# Side-chain replacements in a minibinder against a class II aldolase/adducin family protein

The target was a class II aldolase/adducin family protein from a Cloacimonadota bacterium.

Target sequence: MEQYKGIKFNVLFLDERILDYPILEELIEWGKKLSKLGCILTYPNPEHPEITSSAGNLSARVGDRFIITAAGSNLGALSNNNFVEVLDVDISEKLIQAKGIEEPSSETMLHYSIYQNRNDVQVIFHGHNKQLLAHYSQLGLKSTKKWCPYGTLELMESVCEVLGKDESILIMKDHGFLSFGKTCQQAGNNIINVLNKIAKISGA

Starting binder: QSLNQRLAEETLDDYRARGYEVTESQTTLPRAEVIRDDEKPPDVKSDDDDDPVTIKRIRVRKIDDPDDSKIIRVRTGDLQ

Folding the sequences together gives this model.
């Protein structure tokens, strides 16, 4: 049996505090909306099985930095303490400098690399949807070339390899989707539009 | 000394030079209680889940402005 061996990064919190940015209200609301749309995969929290956790991660730029959901969060029931401000990322040293309470998402370096390659992107939504994975090719959506383990530099590199200048959605093969927006509304609408197209294809 | 620890020490030296008091505490916990995954199904374990992780919390508080206080948090042991 092969165990998961995701990227291990260290976090230096320069200010351990609950964040308070206006955009957090929008991210919280879109977590709820994405959950209702069937885009949030949930599971019992490993340490506290009575608590629900979810896969996926949401981020948005604030100034020259970005905020991202904490690992182990429930994207359908976020609050301000579930967000981490990423101040700096050193990929080669596997080091994140941050403000917040909880550890940032295991995909923080993936989000960082997308922001570094796409100046037009202000918001990134990562979620999971089986219908989207089944139908993305028919819809003309781009994907990574192969499956890569989550939370790894390999996954980050596979995304960067295919990421162009203007995709609104990118599929991580056999994993999930990334939606890119200039606003939370745009990132959300990208997903809704694709799901509507899929519903027409499948006759729902 | 890891890069993360050196950056933390430089940060603390800067706070001391600017008139902040520095106090610290430590806690050691299993890795899985500190570092969580948010993409893998919950029944997948890492072989280092039980490894100890030490967390230092360092309060920096300006002597002449008590509302100017922050907590810096750093993990030790695997900060390479």
């Amino acid at each position: 049996m092969e165990q998961y061996k995701g990227i291990k990064f260290n976090v230096l919190f320069l200010d351990e505090r609950i964040l308070d940015y206006p955009i957090l209200e929008e991210l919280i609301e879109w977590g709820k909306k994405l959950s209702k749309l069937g885009c949030i995969l949930t599971y019992p929290n490993p340490e506290h099985p009575e608590i629900t956790s979810s896969a996926g991660n949401l981020s948005a730029r604030v100034g020259d930095r970005f905020i991202i959901t904490a690992a182990g969060s429930n994207l359908g029931a976020l609050s301000n303490n579930n967000f981490v401000e990423v101040l700096d990322v050193d990929i080669s040293e596997k080091l994140i400098q941050a403000k917040g309470i909880e550890e940032p998402s295991s995909e923080t370096m993936l989000h960082y690399s997308i922001y570094q390659n796409r100046n037009d992107v202000q918001v990134i939504f990562h979620g999971h949807n089986k219908q989207l994975l089944a139908h993305y090719s028919q819809l003309g959506l781009k994907s990574t070339k192969k499956w890569c383990p989550y939370g790894t530099l390999e996954l980050m590199e596979s995304v960067c390899e295919v990421l162009g200048k203007d995709e609104s959605i990118l599929i991580m093969k056999d994993h999930g989707f990334l939606s890119f927006g200039k606003t939370c509304q745009q990132a959300g609408n990208n997903i809704i539009n694709v799901l509507n197209k899929i519903a027409k294809i499948s006759g729902a | 000394q890891s890069l993360n620890q050196r950056l933390a020490e430089e940060t603390l030296d800067d706070y001391r030079a600017r008139g902040y008091e520095v106090t610290e505490s430590q806690t050691t916990l299993p890795r899985a209680e500190v570092i969580r995954d948010d993409e893998k199904p919950p029944d997948v374990k890492s072989d280092d889940d039980d490894d100890p992780v030490t967390i230092k919390r360092i309060r920096v508080r300006k002597i002449d402005d008590p509302d100017d206080s922050k907590i810096i948090r750093v993990r030790t042991g695997d900060l390479q």

All structures and effects on binding here were computed, so they are plausible estimates rather than measurements.

## 1. R36->K and R57->I

This variant came out far behind the starting design in the prediction, and it could not be placed reliably on the target. Binder R36, in a long loop, had only grazed target A71. Binder R57, on strand 2, had packed against target E16 and formed a salt bridge with it. Isoleucine cannot pair charges, which may have mattered, but neither replacement was tested alone. The starting design remained the running best.

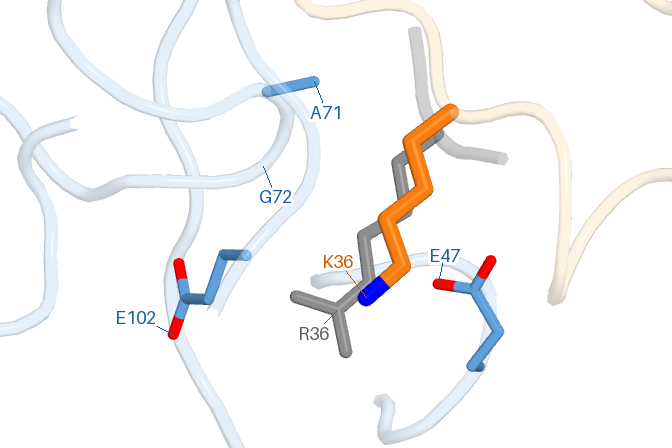
R36->K near target E47, A71, G72 and E102, with the old side chain gray, the new one orange and target residues blue. The close-ups each come from a single predicted structure, whose polar contacts are dashed; the description keeps to bonds found in a majority of the models.

## 2. R36->Y and S46->M

These loop replacements were predicted to destabilize the complex severely, leaving no dependable pose. Both original residues had been marginal, with binder R36 brushing target A71 and binder S46 brushing target Y4. A rigid aromatic ring or a longer, nonpolar side chain might have disturbed the loop, but such faint contacts did not explain the loss.

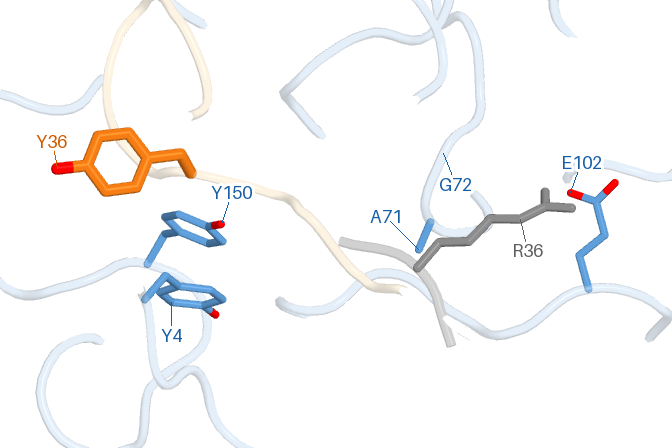
R36->Y, laid onto the earlier pose, with target Y4, A71, G72, E102 and Y150.

## 3. K45->E

On its own, this charge reversal fell far behind the running best in the prediction and gave no reliable pose. Binder K45 had made no lasting contact with the target, so no broken interaction accounted for it. It sat just before the binder's run of aspartates, D47 to D51, and another negative charge there may have changed the loop's preferred shape.

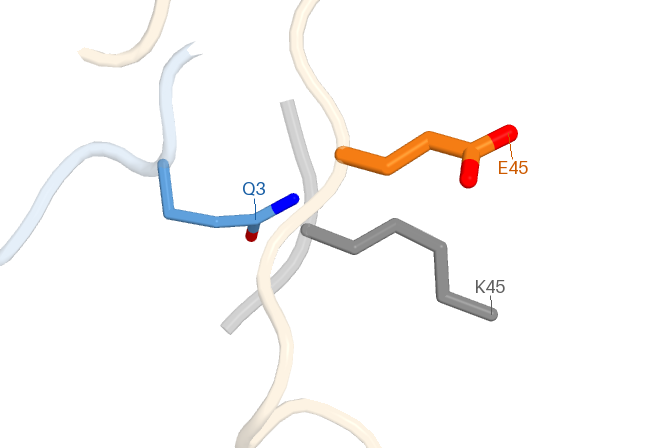
K45->E beside target Q3.

## 4. L7->N

A large destabilization was predicted for this replacement in helix 1, and the variant's placement was uncertain. Binder L7 had lightly touched target L12, L95 and Q97. Asparagine is polar and less favorable in a helix than leucine, so it may have weakened both the helix and its fit against the target's leucines.

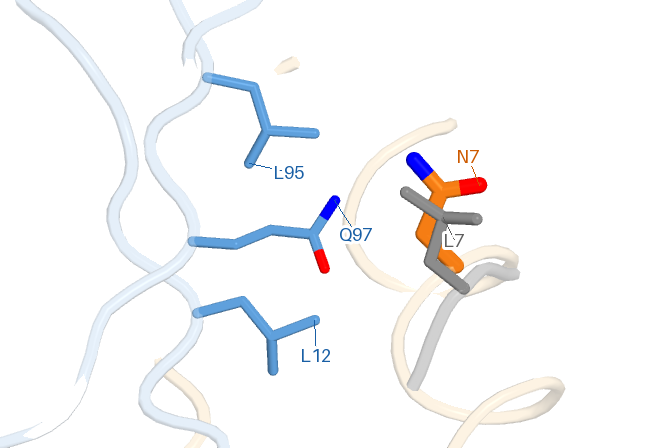
L7->N, laid onto the earlier pose, with target L12, L95 and Q97.

## 5. E39->D

The shorter acid came out about level with the running best in the prediction and was not kept. In the long loop, binder E39 had hydrogen-bonded to target N57, H126, H128, H175 and the G56 backbone. It had also packed against target Y150 and E107, despite sharing the latter's charge.

Aspartate lost the bonds to G56 and N57 but still reached all of those histidines. Binder D38 gained a backbone hydrogen bond to target S106, while binder R57 stopped packing on target E16. A carboxylate at the histidines appeared to matter more than its exact reach.

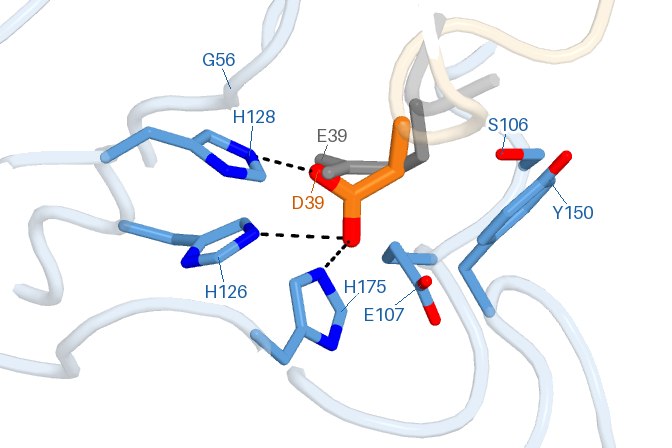
E39->D among target G56, S106, E107, H126, H128, Y150 and H175.

## 6. K45->V and K70->R

The prediction showed little change for this pair, so the running best stood. Unlike the original lysine, binder V45 packed on target M1 and formed backbone hydrogen bonds with target E2 and Y4, as suits a residue that favors extended chains. On strand 3, binder K70 had packed on target D15, whereas arginine only skimmed target L14 and D15.

A gain and a loss may have canceled. Position 45 could evidently do without its positive charge here, which suggested that the trouble in variant 3 was the added acid.

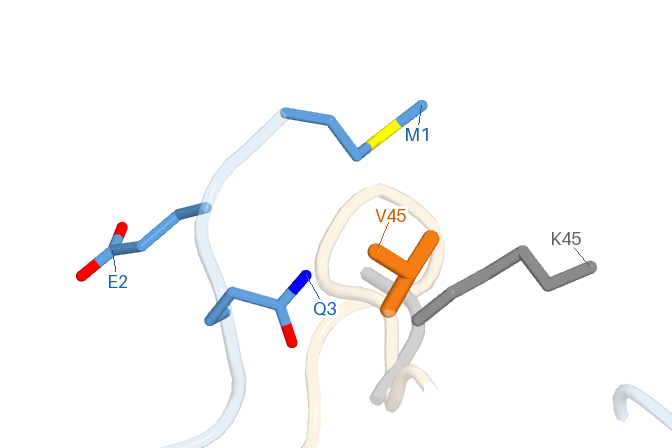
K45->V next to target M1, E2 and Q3.

## 7. E10->Q and A32->S

Predicted stability was essentially unchanged, and neither replacement was carried forward. Binder position 10, in helix 1, had no persistent target contact as either glutamate or glutamine. Loop position 32 just touched target E47 as either alanine or serine. That fit with mild changes away from the core of the interface.

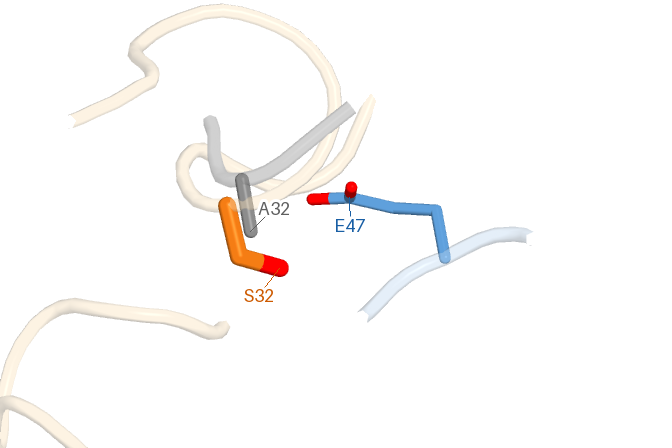
A32->S near target E47.

## 8. N4->L and D47->E

Together, these replacements were predicted to stabilize the complex, and the variant became the running best. In helix 1, binder N4 had packed only on target L95. Leucine also reached target N10 and L12, covering more of a strand surface whose leucines suit a nonpolar partner.

In the loop, binder D47 had made no steady contact, while the longer glutamate brushed target Q3 and K5, the latter a complementary charge. The added packing looked like the stronger explanation, but the replacements were not separated. Both were carried forward.

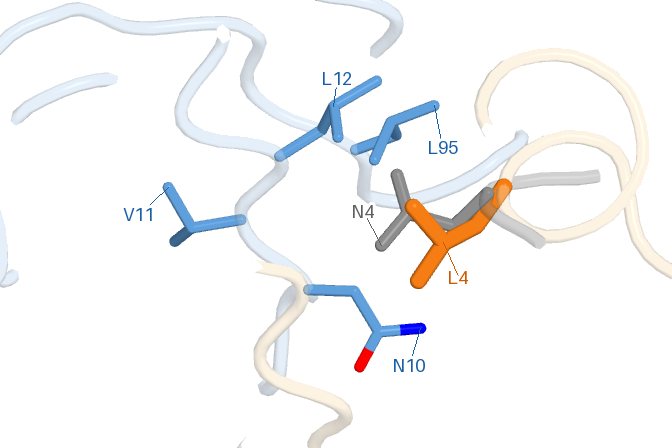
N4->L against target N10, V11, L12 and L95.

## 9. D38->V and I71->R

This pair landed far behind the running best in the prediction, with no trustworthy pose. Binder D38 had been closely tied into the target, hydrogen-bonding to N57, S105 and S106, pairing backbones with G56 and packing on A71 and S105. Valine has no side-chain group that can accept those hydrogen bonds.

Binder I71, on strand 3, had paired backbones with target E16 and packed against it. Losing the aspartate's network was a plausible cause, though arginine at 71 could also have contributed.

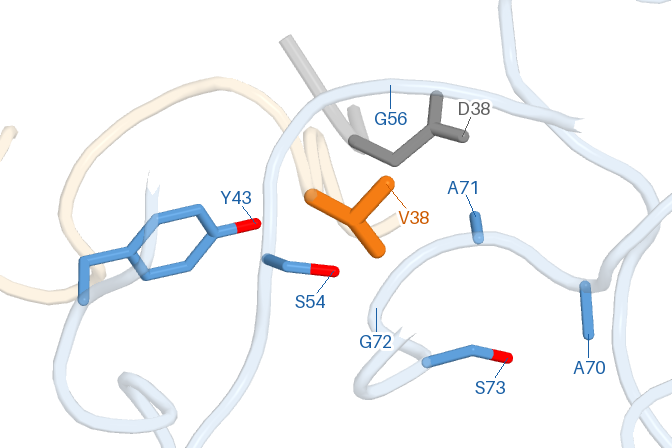
D38->V, laid onto the earlier pose, with target Y43, S54, G56, A70, A71, G72 and S73.

## 10. I71->K and I72->V

These neighboring replacements on strand 3 were predicted to destabilize the complex greatly. Binder K71 kept both the backbone bond and the packing with target E16, but no salt bridge appeared. Binder I72 had packed on target L14, whereas the smaller valine only grazed target L12, F13 and L14.

Elsewhere, binder E33 lost contact with target E47, and binder R31 moved away from the like charge of target K8. Looser packing at 72 or the loss of a strand-favoring branched residue at 71 could have been responsible.

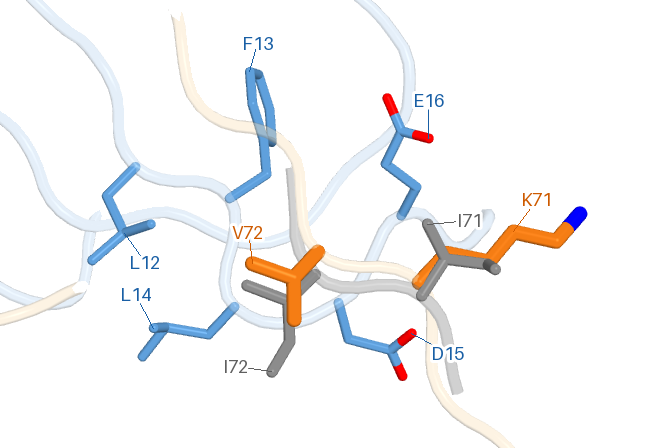
I71->K and I72->V along target L12, F13, L14, D15 and E16.

## 11. E33->D and I71->T

This variant finished roughly even with the running best in the prediction and was set aside. Binder T71 preserved the backbone bond and packing with target E16. In the loop, binder D33 stopped packing on target E47 but stayed near its like charge. New packing appeared between binder T76 and target N10, and between binder D78 and target K8.

Threonine, like isoleucine, branches at the beta carbon and suits strands. That might explain why it was tolerated while the variants carrying arginine or lysine at 71 were not, although each had another replacement too.

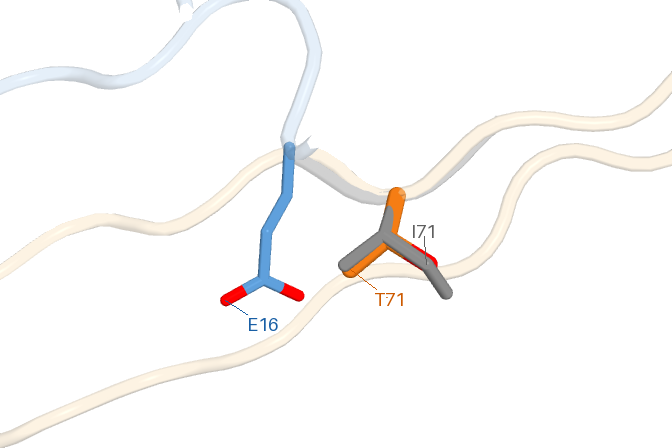
I71->T beside target E16.

## 12. R36->L and E39->F

The prediction put this variant behind the running best. Binder L36 packed on target A71 just as arginine had in the running best. Binder F39, however, gave up the glutamate's hydrogen bonds to target G56, N57 and the histidines. It packed instead on target L41, Y43, A55 and Y150, with a backbone hydrogen bond to Y150.

Nearby, binder D37 gained a backbone bond to target Y43, binder P42 lost its packing there, and binder D38 came close to the like charge of target E107. Aromatic packing probably failed to make up for the polar network, though the effect of L36 was not isolated.

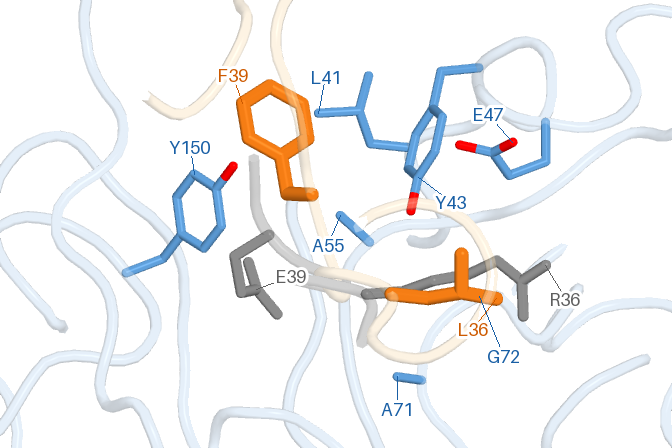
E39->F and R36->L with target L41, Y43, E47, A55, A71, G72 and Y150.

## 13. L4->F

Enlarging this helix residue was predicted to destabilize the complex. Binder F4 retained leucine's contacts with target N10, L12 and L95 and added target V11. Binder D37 also gained a backbone bond to target Y43, and binder E33 moved away from the like charge of target E47. These contacts did not explain the setback, though the flat, rigid ring may have fitted less comfortably than leucine.

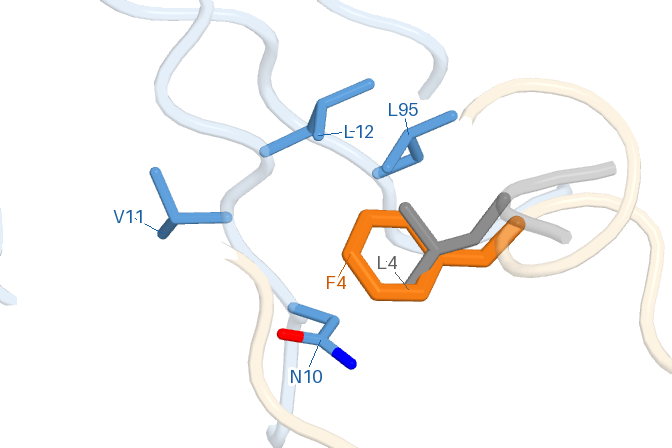
L4->F against target N10, V11, L12 and L95.

## 14. G77->Q

This variant came out ahead in the prediction and became the running best, keeping L4 and E47. Binder G77, just past strand 3, had made no stable contact. Glutamine packed on target K8 and hydrogen-bonded to the target F9 backbone, while its own backbone bonded to target N10.

Binder T76 now packed on target N10, and binder D48 and D51 engaged target K8 through packing and a salt bridge, respectively. The like-charge approaches of binder R31 to target K8 and binder E33 to target E47 disappeared, along with E33's packing. Replacing a flexible glycine with a long, polar side chain seemed to have organized this edge of the interface.

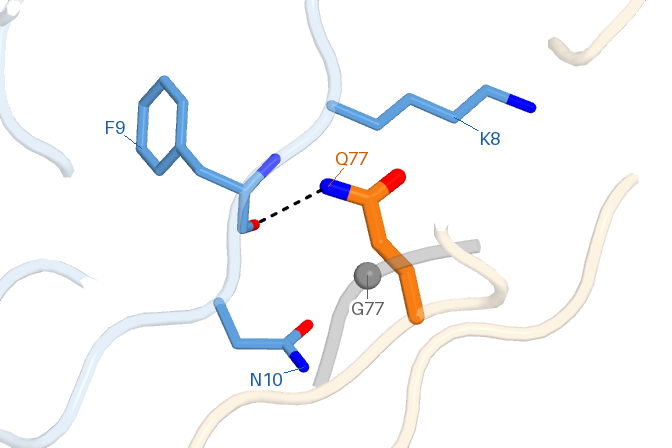
G77->Q beside target K8, F9 and N10.

## 15. I72->P

Proline was predicted to destabilize the complex sharply, and the binder adopted a different pose. Binder I72 had packed on target L14, which proline hardly reached. Proline also lacks a backbone NH and fits poorly within a strand, so it may have distorted the segment between binder I71 and R73, both of which had paired with the target's backbone. As with valine in variant 10, weaker contact with L14 accompanied a large predicted loss.

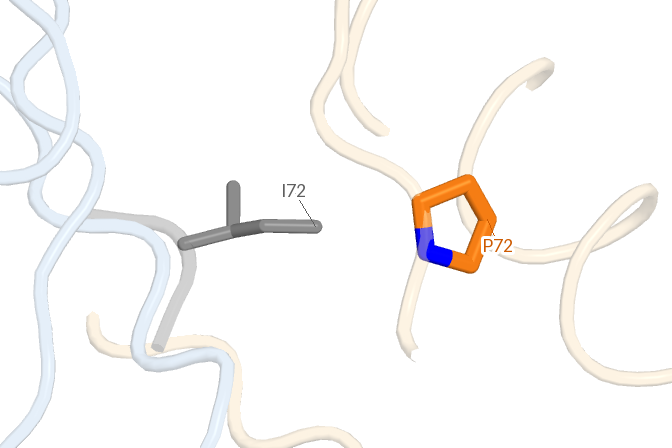
I72->P, with the old binder laid onto the new pose and no target residue close enough to draw.

## 16. D51->A

Removing this loop charge left predicted stability about the same, and the running best was retained. Binder D51 had formed a salt bridge with target K8, while alanine made no steady contact. Binder D37 and K40 lost their packing on target Y4, binder E39 lost its packing on target E107, and K40 gained a backbone bond to target Y150. The salt bridge appeared dispensable, perhaps because binder D48 offered another acid nearby.

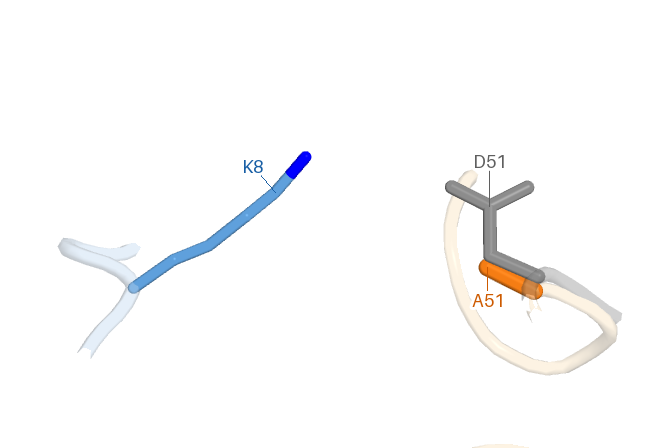
D51->A near target K8.

## 17. R36->T and E39->D

This pair came out neither ahead nor behind in the prediction and was not adopted. Binder T36 packed on target A71 and G72, as arginine had. Binder D39 kept the hydrogen bonds to the target's histidines and G56 backbone, losing the one to N57. Binder Q80 gained a backbone bond to target K5, and binder E33 again approached the like charge of target E47.

The result agreed with variant 5 that either acid could serve at 39. It also suggested that arginine was not essential at 36.

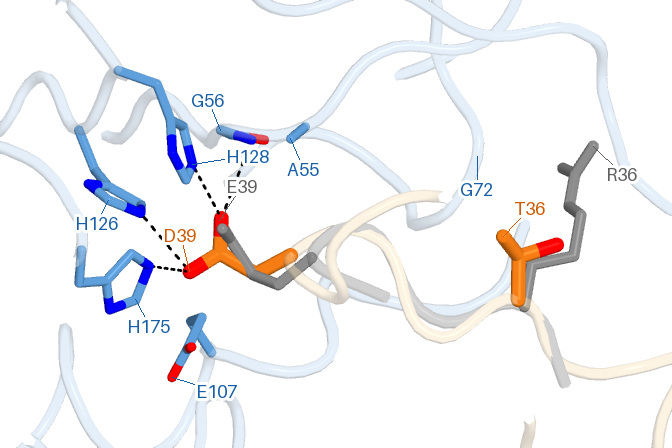
E39->D and R36->T with target A55, G56, G72, E107, H126, H128 and H175.

## What the predictions favor

The overall best was variant 14, carrying N4->L, D47->E and G77->Q. It came out far ahead of the starting design in the prediction, with a confidently modelled interface.

Final binder: QSLLQRLAEETLDDYRARGYEVTESQTTLPRAEVIRDDEKPPDVKSEDDDDPVTIKRIRVRKIDDPDDSKIIRVRTQDLQ

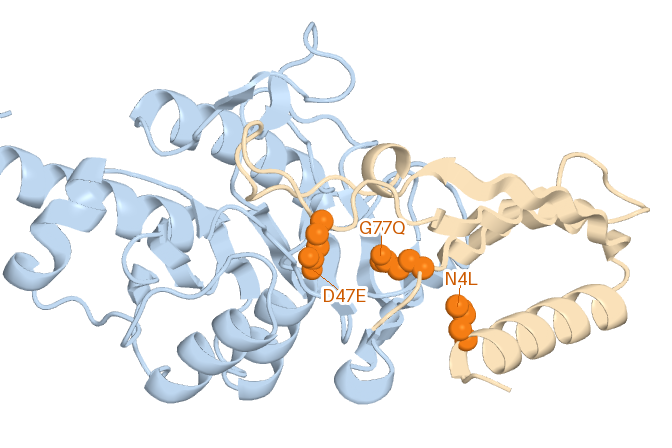
The final complex, with the target pale blue, the binder pale orange and side chains that differ from the start shown as orange spheres.

In the long loop, the predictions favor an acid at binder position 39, either glutamate or aspartate, facing target H126, H128 and H175. They also support keeping binder D38 for its hydrogen bonds to target N57, S105 and S106. Variants with a nonpolar residue at either position fell behind, though both carried a second replacement.

Along strand 3, the models favor backbone pairing with target V11, F13 and E16, isoleucine at binder 72 against target L14, and a beta-branched residue at 71. Binder R57, K70, R73 and R75 formed salt bridges with the target's acidic D15, E16 and E103, although their individual value was not established. Just past the strand, glutamine at 77 is favored for reaching target K8, F9 and N10.

On helix 1, the predictions favor leucines at binder 4 and 7, alongside L3, over the target surface around L12, L95 and Q97. Binder E47 and D48 offered complementary charges to target K5 and K8, while D51 was expendable. The clearest things to avoid, each predicted to destabilize the complex on its own, are phenylalanine at binder 4, asparagine at 7, glutamate at 45 and proline at 72.